# Designing a nanobody against a PRD domain-containing protein

The target is a PRD domain-containing protein from Bacillaceae: MKYENLLNQYKSLWQNRQLITDENTPEQVLKMTIQRELLDENAHPRVRKSLYEKFYQAIKRINESTLVAEDKEELISIHIFLMEQLRK

The starting nanobody is: QVQLVESGGGLVQPGGSLRLSCAASGSSVSDLDTGWYRQAPGEQRESVASMYYHGRTYYADSVKGRFTISRDNAKNTVALQMNSLKPEDTAVYYCHAFAVINRVGSLYWGQGTQVTVSS

The predicted pose of the binder on its target:
Amino acid sequence: MKYENLLNQYKSLWQNRQLITDENTPEQVLKMTIQRELLDENAHPRVRKSLYEKFYQAIKRINESTLVAEDKEELISIHIFLMEQLRK
Amino acid sequence: QVQLVESGGGLVQPGGSLRLSCAASGSSVSDLDTGWYRQAPGEQRESVASMYYHGRTYYADSVKGRFTISRDNAKNTVALQMNSLKPEDTAVYYCHAFAVINRVGSLYWGQGTQVTVSS
Repeated sequence: MKYENLLNQYKSLWQNRQLITDENTPEQVLKMTIQRELLDENAHPRVRKSLYEKFYQAIKRINESTLVAEDKEELISIHIFLMEQLRK
Repeated sequence: QVQLVESGGGLVQPGGSLRLSCAASGSSVSDLDTGWYRQAPGEQRESVASMYYHGRTYYADSVKGRFTISRDNAKNTVALQMNSLKPEDTAVYYCHAFAVINRVGSLYWGQGTQVTVSS
């Protein structure tokens, strides 16, 4: 329920993004989709933006959105988690 | 790679308490988003409580004020303290963790532990 709502809010901001469908749970779909976006995996490897640029763009988009504050906070927390794991 | 083992389930009377524990191996719990899902017979699995890597928590509305998630980094465990239990809390409880290993994010599950709240 929580992740189903967050996934819907994410999709409202990242329209037309292909969702990762390897797992059935909304949590897995949301987190893996965000990971793919942060790694810029939809772009050709030679022109991919850096993890840090993608993170900045994502946080800015969420912060500037019309989502309620609780949803912004949750999505930002997930991005920070994934950023910490991916920059290692 | 990440392994999760639950313990602490059982039978308890309404109003009672149980403490579930989840021992993790293969990664530090401080590097994981962890939590508890539950599944009652004939129902879909639902998120009950989460512990994010920086210590922020989430609780489903149905358990707020009654359940407390915590983690012990030294023991590498995540726990769920369940107070004021109701028959509606009867389910198999699953520890879960989301980990990113070699840039591959995955959700890992424990085997589940049965919690039964009955007179």

Nothing here is measured; all structures and outcomes are computed. Numbering runs sequentially along each chain, without an antibody numbering scheme.

The site is mostly helical. The target's hydrophobic M32 and F81 are bordered by polar Q28, Q35 and Q85 and by charged E27, K31, E74 and K88. Each candidate makes replacements in the nanobody and is compared with the incumbent, the best design so far.

## 1. F98I

How does F98I compare with the incumbent in affinity?

Prediction: It falls short. In CDR3, F98 rests against the target's K31, M32 and F81. With isoleucine, the complex cannot be modelled reliably, suggesting that hydrophobicity alone cannot replace the broad ring.

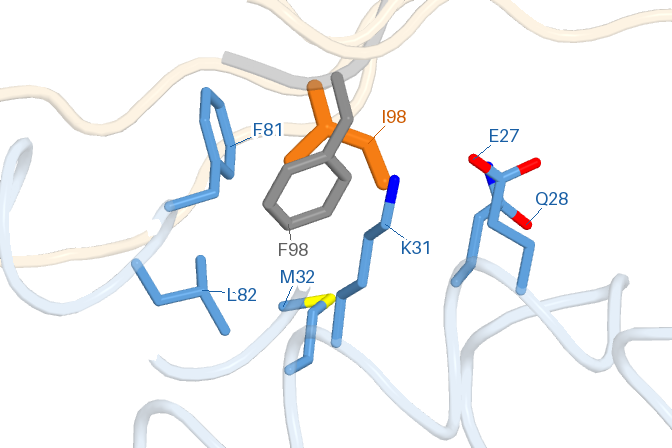
F98I near target K31, M32 and F81, with the old side chain gray, the new one orange and target residues blue. The close-ups each come from a single predicted structure, whose polar contacts are dashed; the discussion ignores those that don't recur across predictions.

## 2. Y52D

Does Y52D damage binding?

Prediction: It doesn't; binding is stable, and the incumbent stays. In CDR2, Y52 hydrogen-bonds to target K2, whereas aspartate only grazes target S77. That bond seems dispensable.

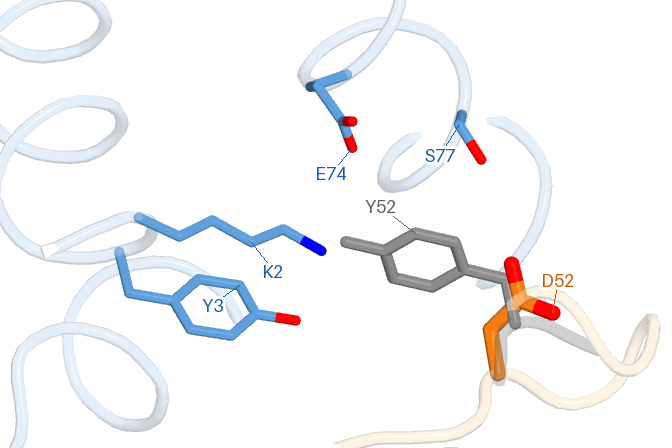
Y52D near target K2, Y3 and S77.

## 3. L107T

Is binding diminished with L107T?

Prediction: No, it is about the same, so the incumbent stays. CDR3's L107 lies against target E27 and Q28; the shorter threonine keeps only Q28. Nanobody W109 gains contact with Q28, perhaps compensating, while R103 loses its backbone hydrogen bond to target Q35.

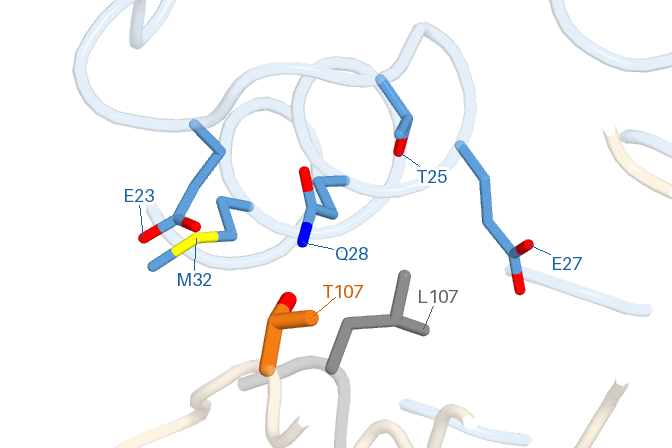
L107T near target E27 and Q28.

## 4. L107M

Does L107M weaken binding?

Prediction: No, it strengthens it, and M107 is carried forward. Methionine meets the same target residues as leucine, E27 and Q28. Its flexible chain may fit their aliphatic portions more closely.

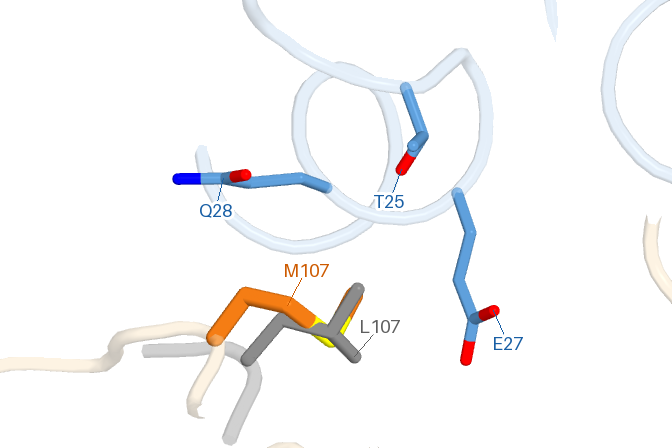
L107M near target T25, E27 and Q28.

## 5. G105R

How does G105R compare in affinity?

Prediction: It falls far short. In CDR3, G105 hydrogen-bonds through its backbone to target Q35. Arginine leaves the binding arrangement uncertain; it may crowd the interface or disfavor a bend that glycine allows.

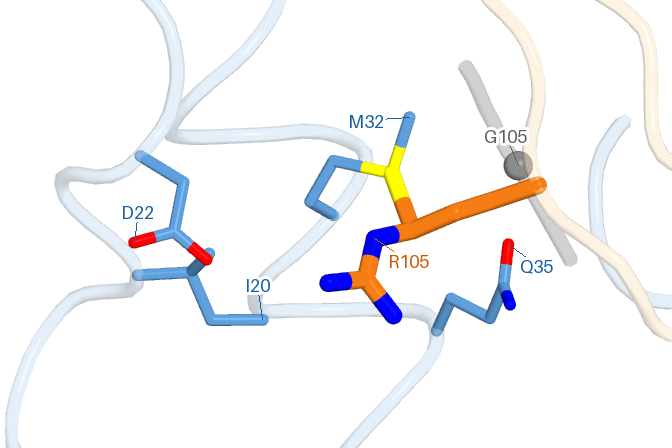
G105R near target M32 and Q35.

## 6. F98Q

Does F98Q damage binding?

Prediction: It does, severely. The incumbent's CDR3 ring contacts target K31, M32, F81 and L82, while glutamine yields no dependable model. A polar amide probably suits this largely hydrophobic surface poorly.

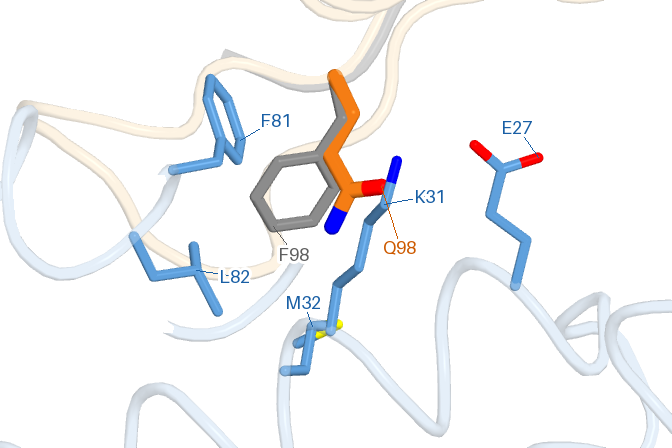
F98Q laid onto the earlier design's pose, near target K31, M32, F81 and L82.

## 7. H54N

Is binding diminished with H54N?

Prediction: No, it is enhanced, and N54 is kept. CDR2's histidine only brushes target E84, and asparagine has no lasting target contact. Nanobody Y53 also loses a hydrogen bond to E84, so the contacts do not explain the gain.

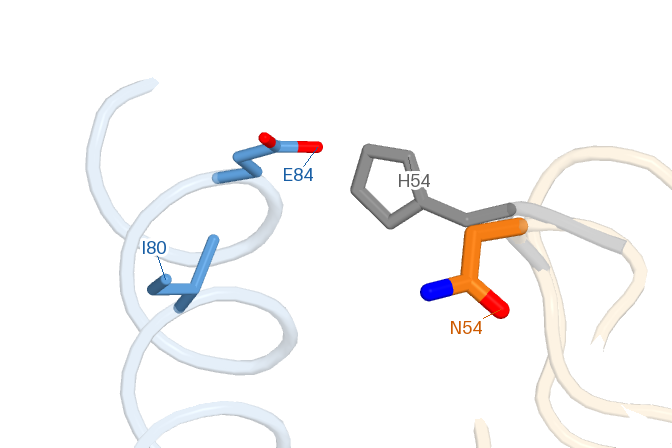
H54N near target I80 and E84.

## 8. V29I

Does V29I weaken binding?

Prediction: No, it strengthens it, and I29 joins the incumbent. Neither side chain at this CDR1 position steadily touches the target. The extra carbon might support the loop's shape, but the contacts offer no explanation.

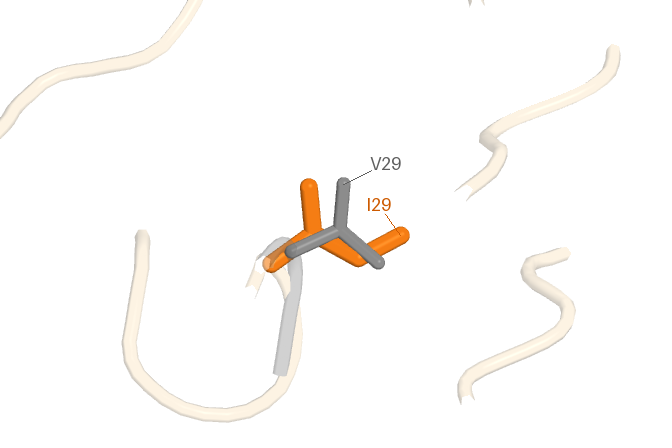
V29I, with no target residue close enough to draw.

## 9. S30G

How does S30G compare in affinity?

Prediction: It matches the incumbent closely and is not kept. This CDR1 position makes no consistent target contact before or after, so the serine hydroxyl appears to matter little.

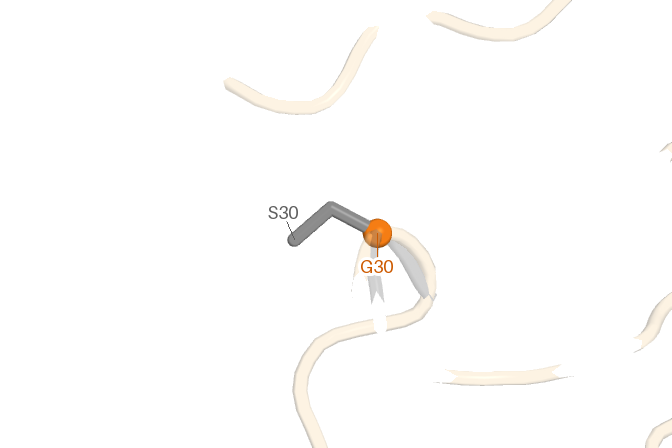
S30G, with no target residue close enough to draw.

## 10. D33L

Does D33L damage binding?

Prediction: It does; binding suffers greatly. CDR1's D33 forms a salt bridge with target K31 and lies against F81. Leucine is similar in size but uncharged, and the nanobody can no longer be placed reliably, pointing to a need for the charge pair.

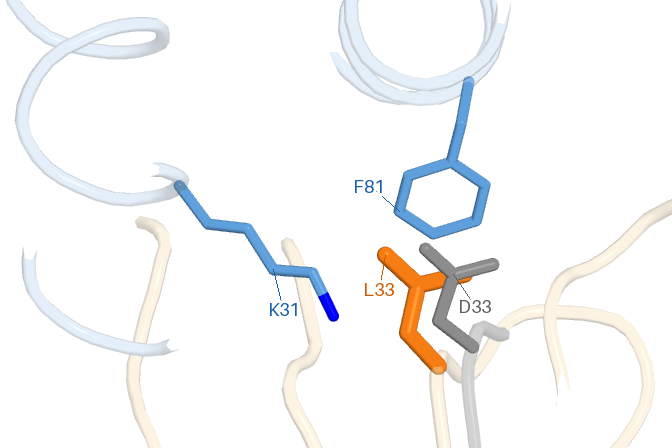
D33L near target K31 and F81.

## 11. S28T

Is binding diminished with S28T?

Prediction: No, it is essentially unchanged, and the incumbent stays. Neither serine nor threonine steadily engages the target from this CDR1 position, so the added methyl seems to have little to act on.

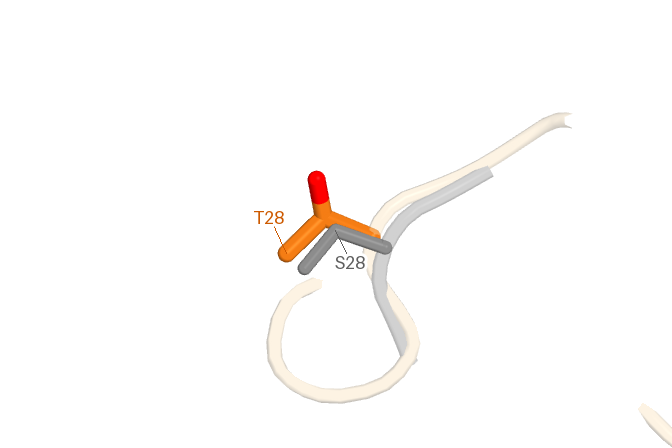
S28T, with no target residue close enough to draw.

## 12. F98E

Does F98E weaken binding?

Prediction: Yes, greatly. The CDR3 ring against target K31, M32, F81 and L82 is lost, and no trustworthy arrangement emerges. Glutamate could in principle pair with K31, but burying a charge beside the hydrophobic residues is probably too costly.

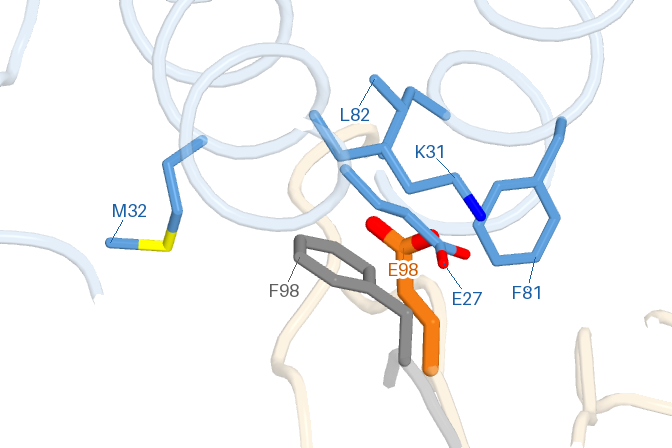
F98E laid onto the earlier design's pose, near target K31, M32, F81 and L82.

## 13. L32I

How does L32I compare in affinity?

Prediction: It falls short. CDR1's L32 lightly touches target F81 and Q85; isoleucine grazes only F81, and neighboring nanobody D31 loses its salt bridge to target K88. Branching nearer the backbone may shift the loop.

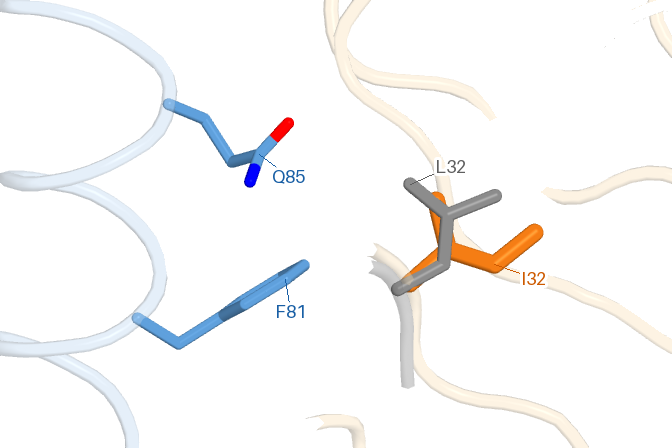
L32I near target F81 and Q85.

## 14. Y52F and V100F

Do Y52F and V100F together damage binding?

Prediction: They don't; binding improves, and both are carried forward. In CDR2, F52 trades tyrosine's hydrogen bonds to target K2 and Y3 for contact with M1. In CDR3, V100 meets only target Q85, whereas F100 spans F81, L82, Q85 and L86.

Nanobody L32, D33 and Y58 also settle against target F81, K31 and M1, respectively. Wider hydrophobic coverage is a plausible cause, though neither replacement is tested alone.

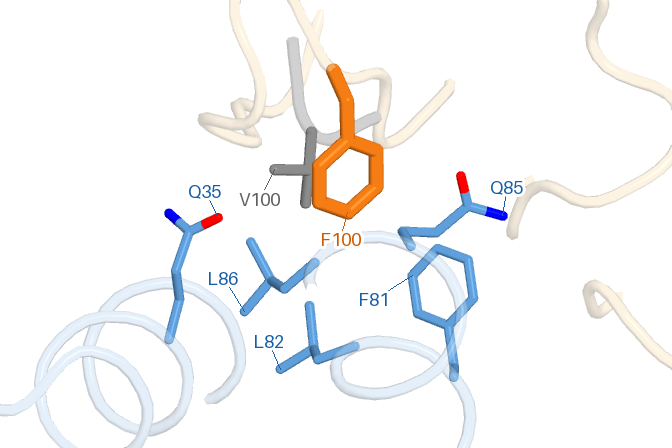
V100F near target F81, L82, Q85 and L86.

## 15. D33L

Is binding diminished when D33L is made in the new incumbent?

Prediction: Yes, sharply. CDR1's aspartate lies against target K31 and F81 and forms the salt bridge to K31. Leucine again leaves the complex uncertain, so the added packing apparently cannot substitute for that pairing.

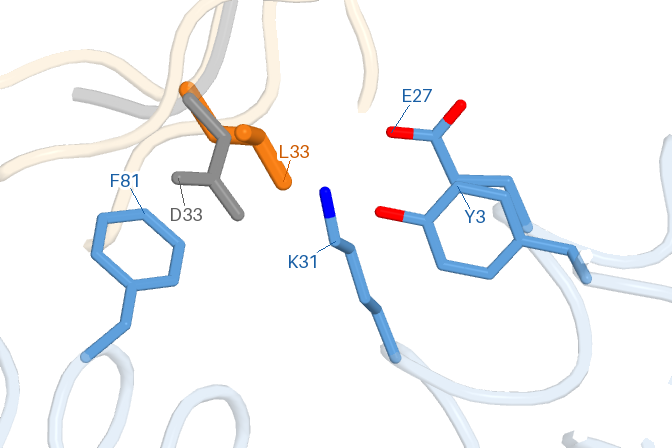
D33L laid onto the earlier design's pose, near target K31 and F81.

## 16. F98W and F100V

Do F98W and F100V together weaken binding?

Prediction: Yes, they do. In CDR3, W98 retains phenylalanine's contacts with target K31, M32, F81 and L82. V100 keeps target Q85 and L86 but loses F81 and L82. Nanobody L32 also loses its packing against F81, and R103 its hydrogen bond to the backbone of target K88.

Reduced coverage at position 100 may be responsible, but tryptophan's effect cannot be separated.

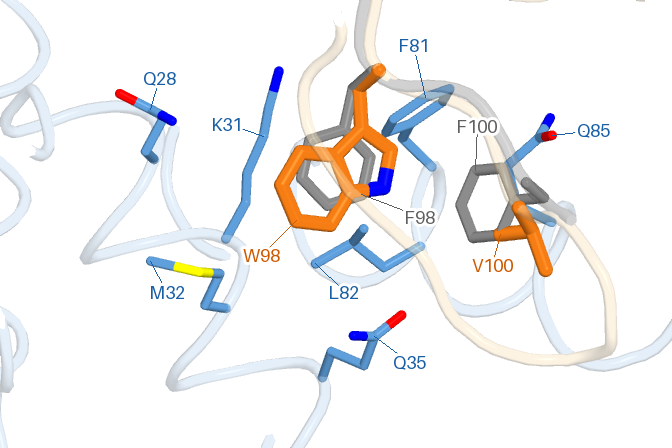
F98W and F100V near target K31, M32, F81, L82 and Q85.

## 17. D31N and G105S

How does the candidate with D31N and G105S compare in affinity?

Prediction: It falls far short. CDR1's D31 and CDR3's G105 make backbone hydrogen bonds to target Q85 and Q35, respectively, and the candidate yields no reliable complex. Losing either aspartate's charge or glycine's compactness and flexibility could be the cause.

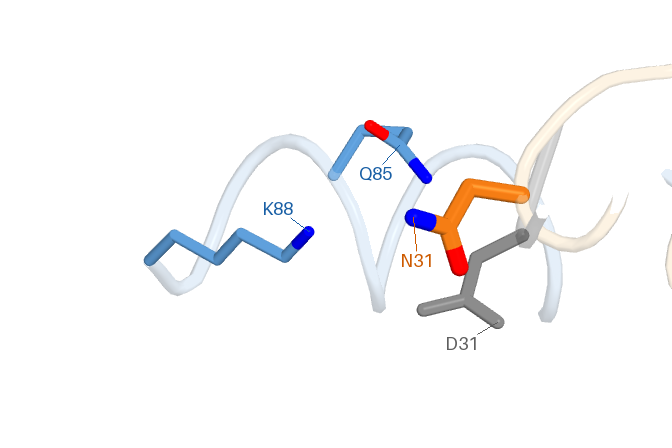
D31N near target Q85 and K88.

## What the target wants

The best design comes from candidate 14. It carries V29I, Y52F, H54N, V100F and L107M and is predicted to bind far better than the start, with a confidently modelled interface.

Its sequence is: QVQLVESGGGLVQPGGSLRLSCAASGSSISDLDTGWYRQAPGEQRESVASMFYNGRTYYADSVKGRFTISRDNAKNTVALQMNSLKPEDTAVYYCHAFAFINRVGSMYWGQGTQVTVSS

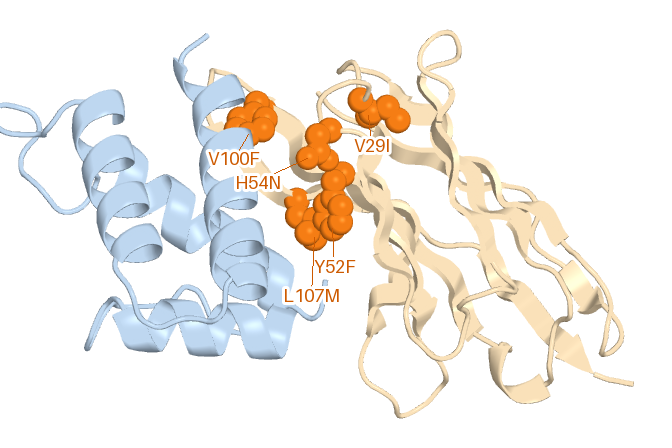
The final complex, with the target pale blue, the nanobody pale orange and side chains that differ from the start as orange spheres.

The predictions favor aromatic coverage of the target's M32, F81, L82 and L86, supplied by nanobody F98 and F100, although F100 is never tested in isolation. They also favor aspartate at 33 opposite target K31, glycine at 105 beside Q35, and leucine at 32 against F81 and Q85.

Around this center, methionine is preferred at 107, against target E27 and Q28. I29 and N54 help without steady target contact, while positions 28, 30 and 52 tolerate the replacements tried. Nanobody Y37 hydrogen-bonds to target E27 and R56 pairs with E74, though neither is varied.

The predictions argue against smaller or polar side chains at 98, leucine at 33, isoleucine at 32, arginine at 105, and D31N combined with G105S.